Mutating a nanobody against a bacterial STAS domain-containing protein

Target, a STAS domain-containing protein from Bacteria: MRGQIPILRIGPTLLTTVHIDLRDAVADAFQEDVLEAIEKTGSTGLLIDISGLDTVDSYVARIVAETGRMAKLMGTSTVLVGMRPEVSATLIRMGYAMEGVRTALNVDDGLELLGHVVPKRRGT

Starting nanobody, numbered sequentially along its chain: QLQLVESGGGLVQAGGSMRLSCAASGTATIWLMGWHRQAPGKQRELVAKIRKGRTHYDDSVKGRFTISRDNTKNTVYLQMNSLKVEDTAVYYCAAIARGGGLGPYWGQGTQVTVSS

Predicted complex (target, then binder):
Amino acid sequence: MRGQIPILRIGPTLLTTVHIDLRDAVADAFQEDVLEAIEKTGSTGLLIDISGLDTVDSYVARIVAETGRMAKLMGTSTVLVGMRPEVSATLIRMGYAMEGVRTALNVDDGLELLGHVVPKRRGT
Amino acid sequence: QLQLVESGGGLVQAGGSMRLSCAASGTATIWLMGWHRQAPGKQRELVAKIRKGRTHYDDSVKGRFTISRDNTKNTVYLQMNSLKVEDTAVYYCAAIARGGGLGPYWGQGTQVTVSS
């Protein structure tokens, strides 16, 4: 199950495009792959692109949120991108479960939130 | 199923030293441990983390703070030297653990106050 969902590095940010449903051993392997990639690369940003998923239920959304919270513990900011309107509605209903994970329309907007084009100012 | 309990916080004068401890208990397998802090009106931020002897520090604390782990007691420490007023915050122990995908874990926090 490890390595089934690819993780690409774009500067200080990791991009992962989820093309298969995150359940059971696939979800565990995905989370471990992400955490090891953060540790190995020292990346400060993580983009999770779910545009390849037809549906996102509360279980998959929780796995994404949990991954984002674990990344935040390691010093990595997470942005979720590629949500279809019906998926957005599901995530809104889950509210607090998505705490600590920001959202953007697409990869370009997600990278902007993470400060790639204009560096984030510290303590301005 | 992991519980984290911080200890060692309190009041200290600028330039002083303090050591925080975090004891982990439970059935989950710990992947990584670390320390975060949250100053009044600010977001929680990573201070230091440790995994398999590898350490990482926020730039603001490098050379002043040291994270270490006692493998026999499942305990992580943060030694804080040359403390500054801006180090005043609630310090949280944090862990990533595997055991049914139920991470991350946070302690309740311990207050550190640095006065001049």

All structures and binding outcomes here come from computation, and none has been measured.

1. Q: In the nanobody's CDR1, L32 rests against target M74. What happens with L32V? A: The result is a large predicted loss against the starting design, which remains the running best. The mutant has no reliably modelled position on the target, so its contacts cannot be read. Valine is shorter and branches closer to the backbone, which may give M74 too little support in this version of the interface.

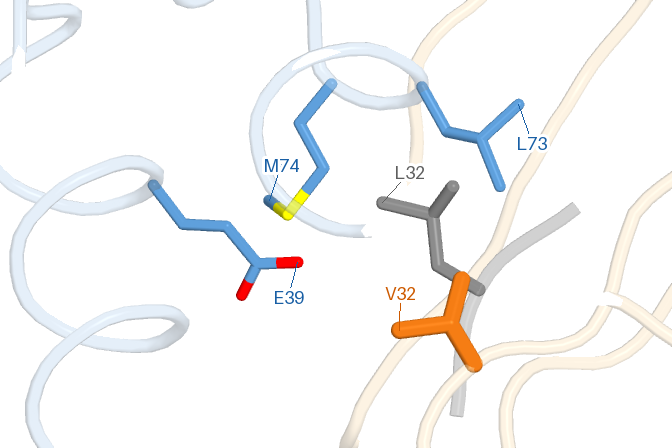
L32V near target E39, L73 and M74, with the old side chain gray, the new one orange and target residues blue. Dashes in these pictures mark polar contacts in a single prediction; some don't hold up in repeat predictions, and the text doesn't count them.

2. Q: The neighboring binder residue, W31, lies against target L35, E36 and M74. How does W31L fare? A: Predicted binding is weaker. The nanobody shifts, and L31 meets target E66 and M70 instead. Binder I96 trades target L35 and M74 for R69, while binder R51 gains a salt bridge to target E32. The broad tryptophan ring probably helps hold the nanobody in register.

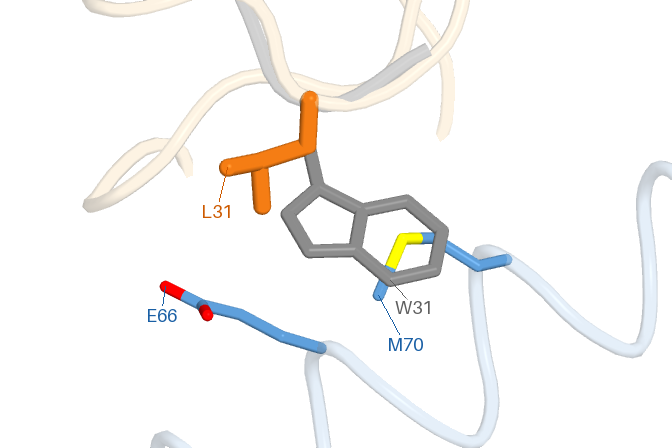
W31L with target E66 and M70, the old binder superimposed on the new pose.

3. Q: G101 in CDR3 has no lasting contact with the target. What does G101D do? A: The mutant is expected to be a much weaker binder, and no trustworthy complex emerges. The target site is rich in acidic residues, including D28, E32 and E66, so an added negative charge may be repelled.

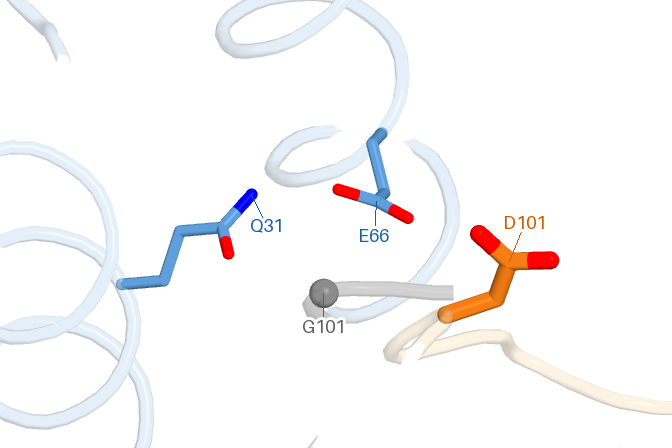
G101D superimposed on the earlier pose, with target Q31 and E66.

4. Q: I96 in CDR3 nestles among target L35, M70, L73 and M74. Does switching to its isomer, I96L, matter? A: Yes, it brings a predicted loss. Leucine touches the same residues, and binder P104 even gains contact with target L73, so the contacts do not explain the result. Isoleucine's branching may fit this hydrophobic patch more closely.

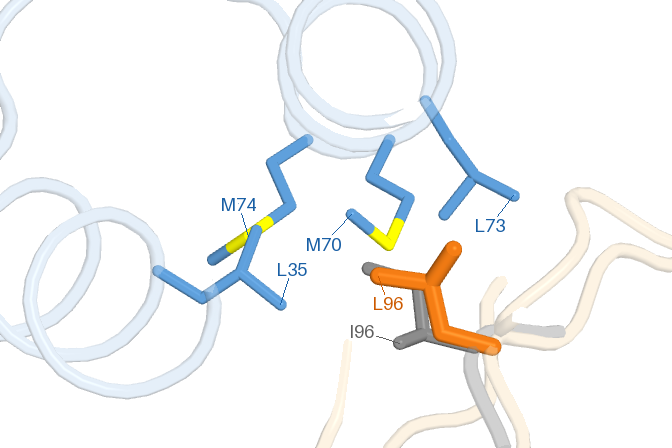
I96L among target L35, M70, L73 and M74.

5. Q: R54 in CDR2 forms a salt bridge with target E39. What follows from R54Q? A: Predicted binding weakens. The neutral glutamine only grazes E39, and the missing charge pair is the likely cost.

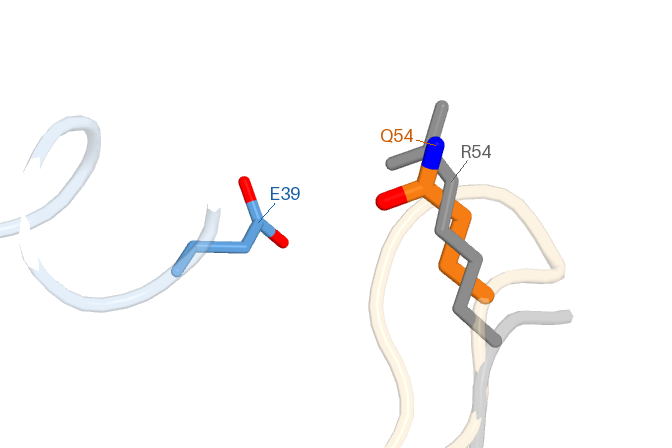
R54Q beside target E39.

6. Q: A95 in CDR3 just brushes target L73. How does A95W compare with the running best? A: Predicted binding is far weaker, and the mutant cannot be placed on the target with confidence. There may be no room for so large a ring at the base of the loop.

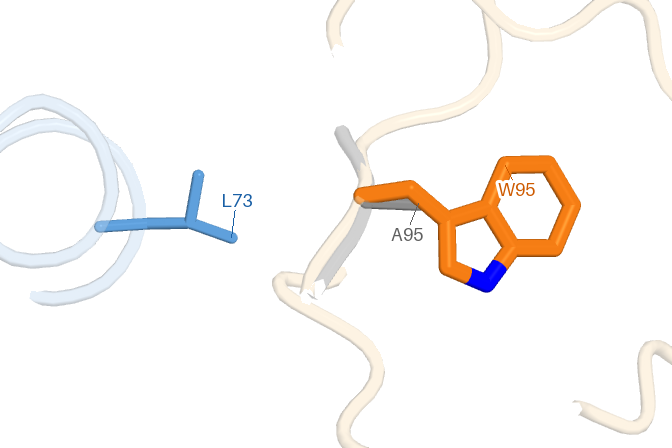
A95W overlaid on the earlier pose, with target L73.

7. Q: Framework residue A94 sits against target L73. What is the effect of A94M? A: It causes a large predicted loss, with no dependable bound arrangement. Alanine's small size probably leaves a hollow for L73, which methionine would fill despite being suitably hydrophobic.

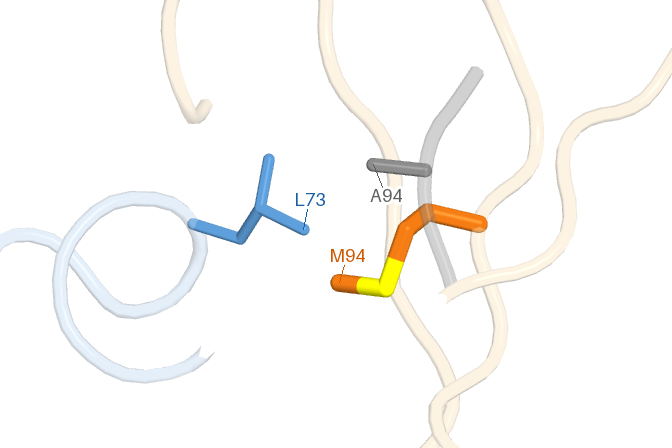
A94M next to target L73.

8. Q: Binder G101 still has no regular partner on the target. What does G101R do? A: The mutant is expected to be a stronger binder and becomes the running best. Arginine makes no steady contact either, so no direct interaction accounts for the change. Longer-range attraction to the acidic target is plausible, and would fit the opposite outcome with aspartate.

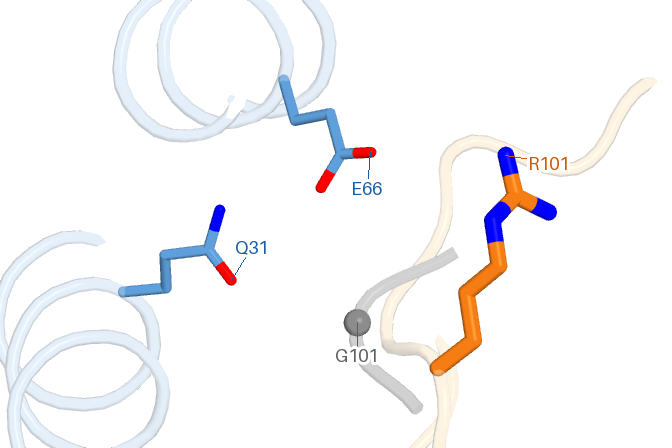
G101R with target Q31 and E66.

9. Q: With G101R carried forward, binder A94 still contacts target L73. How does A94V fare? A: Predicted binding is much weaker. Valine hardly reaches L73, binder H36 loses both its packing and its backbone hydrogen bond to that residue, and binder K49 loses its hydrogen bond to the backbone of target M74. As with methionine, extra bulk seems to push the target away from the framework.

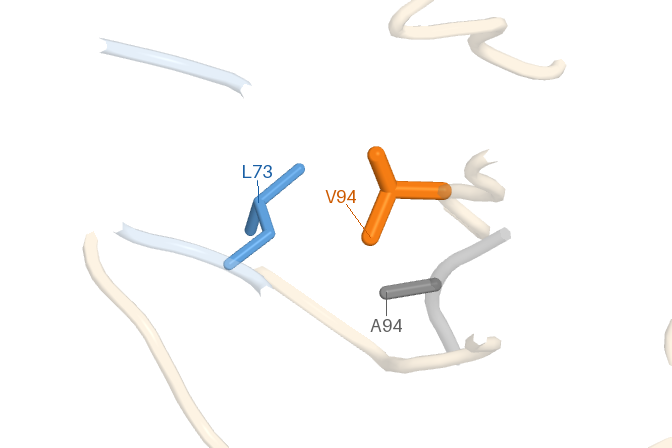
A94V next to target L73.

10. Q: K49 in CDR2 leans on target M74 and hydrogen-bonds to its backbone. What comes of K49L? A: Predicted binding is about the same, and the mutation is not kept. Leucine retains the packing but cannot make the hydrogen bond, while binder R98 gains a salt bridge to target E36. Either the hydrogen bond is worth little or the new bridge may offset its loss.

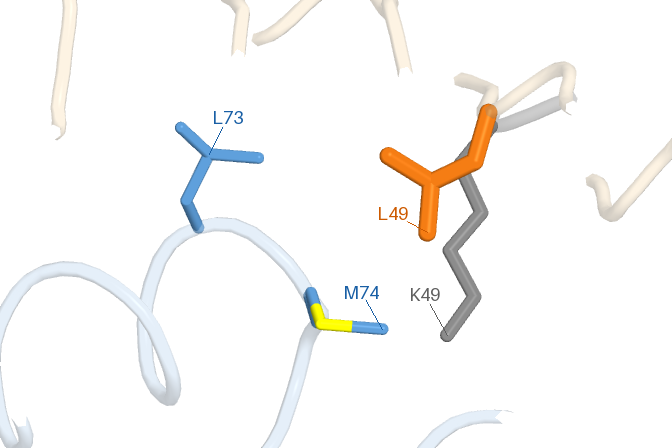
K49L with target L73 and M74.

11. Q: P104 in CDR3 lies against target R69 and M70. What happens with P104A? A: This is a predicted gain, and the mutant, which also carries G101R, becomes the running best. Alanine keeps only the M70 contact, but binder R101 now forms a salt bridge with target D28, rests on Q31 and hydrogen-bonds to Y59. Binder W31 loses contact with target E39, as does binder L102 with target Q31. Removing proline's backbone constraint probably lets the loop bring its arginine to the surface.

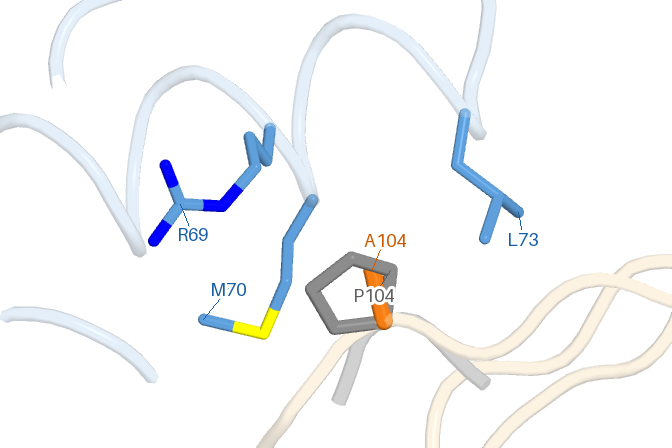
P104A with target R69, M70 and L73.

12. Q: Binder W31 spans target L35, E36 and M74. What does a different aromatic residue do in W31F? A: The mutant is expected to be a weaker binder than the running best. Phenylalanine keeps L35 and M74 but gives up E36, and binder A104 loses contact with target M70. Together with W31L, this suggests that the position benefits from tryptophan's full size.

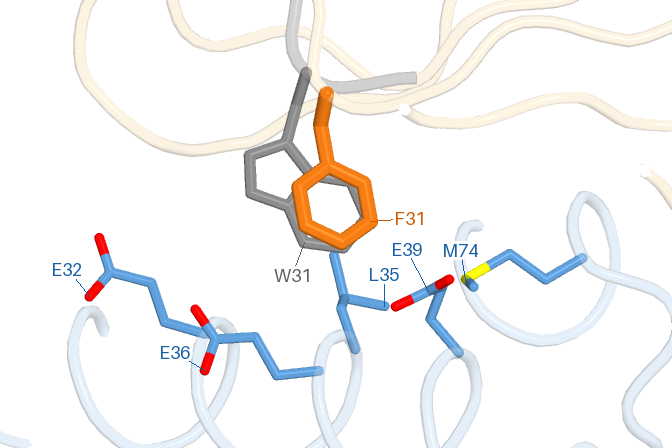
W31F with target E32, L35, E36, E39 and M74.

13. Q: L102 in CDR3 touches target E32 and M70. How does L102F compare? A: There is little predicted change, so leucine stays. The ring adds contacts with target Q31 and L35, and the backbone of binder A104 gains a hydrogen bond to target E66. Binder R98 moves its salt bridge from target E32 to D28, while binder R101 leaves target Q31. These exchanges appear to balance out.

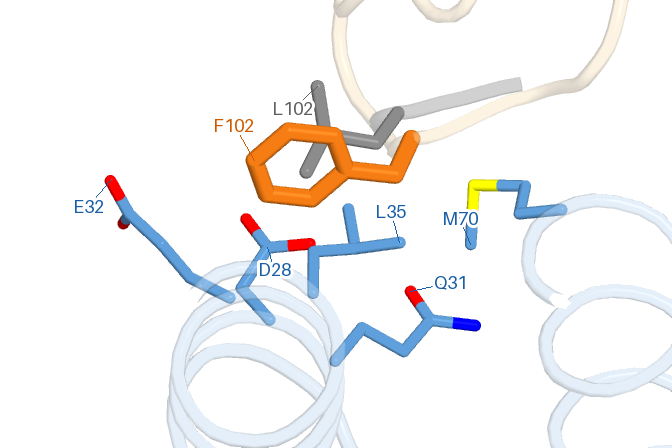
L102F with target D28, Q31, E32, L35 and M70.

14. Q: G99 in CDR3 makes no persistent contact with the target. What is the effect of G99S? A: Predicted binding is essentially unchanged, and the running best stands. Serine finds no steady partner either, probably because this part of the loop lies away from the target.

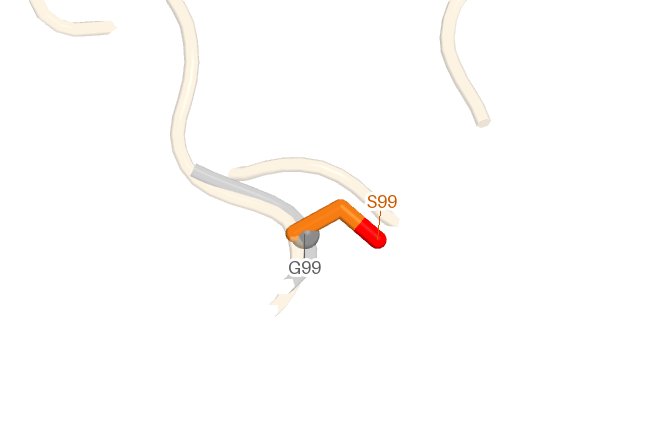
G99S, with no target residue close enough to be drawn.

15. Q: G103 in CDR3 lightly touches target M70. What follows from G103S? A: The mutant is expected to bind about as well as the running best and is not carried forward. Both serine and the backbone of binder A104 gain hydrogen bonds to target E66. Such bonds may add little when they replace bonds to water.

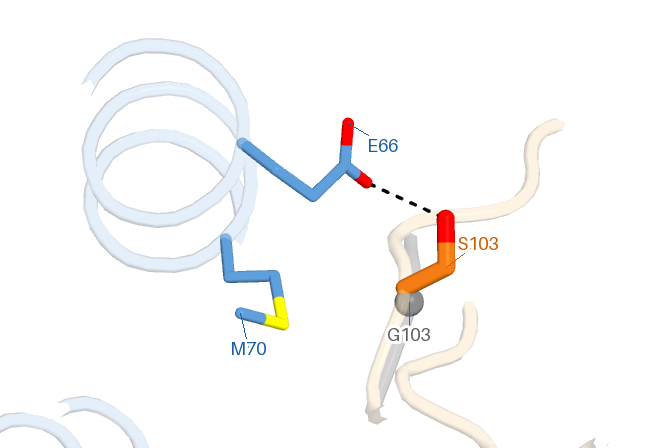
G103S with target E66 and M70.

16. Q: Binder L32 still rests against target M74. What does L32V do now that G101R/P104A is present? A: Predicted binding holds roughly level, and leucine is retained. Valine keeps the M74 contact. The same mutation causes a large predicted loss in the starting design, so the added CDR3 contacts may make the interface more tolerant, though neither CDR3 mutation can be credited alone.

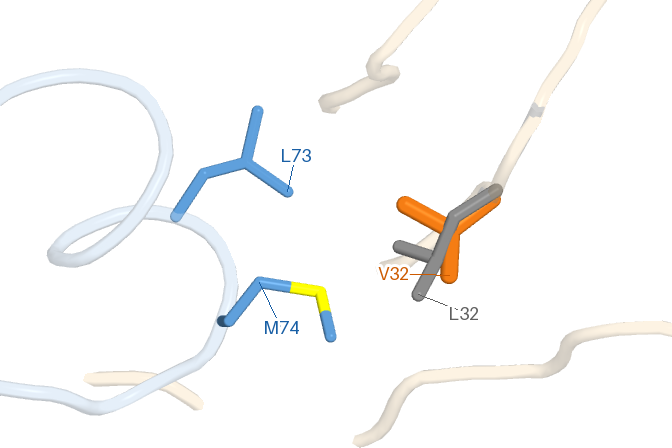
L32V with target L73 and M74.

The best design overall is G101R/P104A, which has a confidently modelled interface and is expected to be a far stronger binder than the starting nanobody.

Final sequence: QLQLVESGGGLVQAGGSMRLSCAASGTATIWLMGWHRQAPGKQRELVAKIRKGRTHYDDSVKGRFTISRDNTKNTVYLQMNSLKVEDTAVYYCAAIARGGRLGAYWGQGTQVTVSS

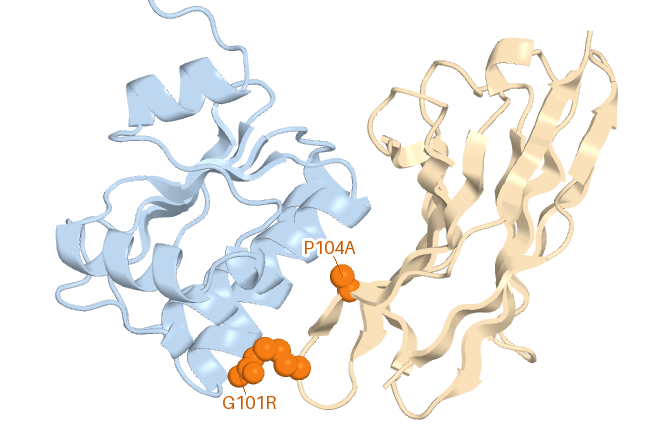
The whole final complex, with the target pale blue, the binder pale orange and the side chains changed by G101R/P104A as orange spheres.

The predictions favor a binder that closely fits the target's helical hydrophobic patch of L35, M70, L73 and M74. On the nanobody, that means tryptophan at 31, isoleucine at 96 and a small alanine at 94, where framework H36 and W106 also meet target L73. Binder H36 and K49 hydrogen-bond to the target backbone, although leucine is tolerated at 49, and leucine is the safer choice at binder position 32.

Around that patch, the predictions favor positive side chains facing the target's acids: binder R51 and R54 at target E39, binder R98 at target E32, and binder R101 at target D28, a pairing that appears once alanine replaces binder P104. They disfavor added bulk at binder positions 94 and 95, smaller side chains at 31, leucine at 96, loss of the charge at 54 and an acid at 101. Extra contacts from binder positions 102 and 103 bring no clear predicted gain.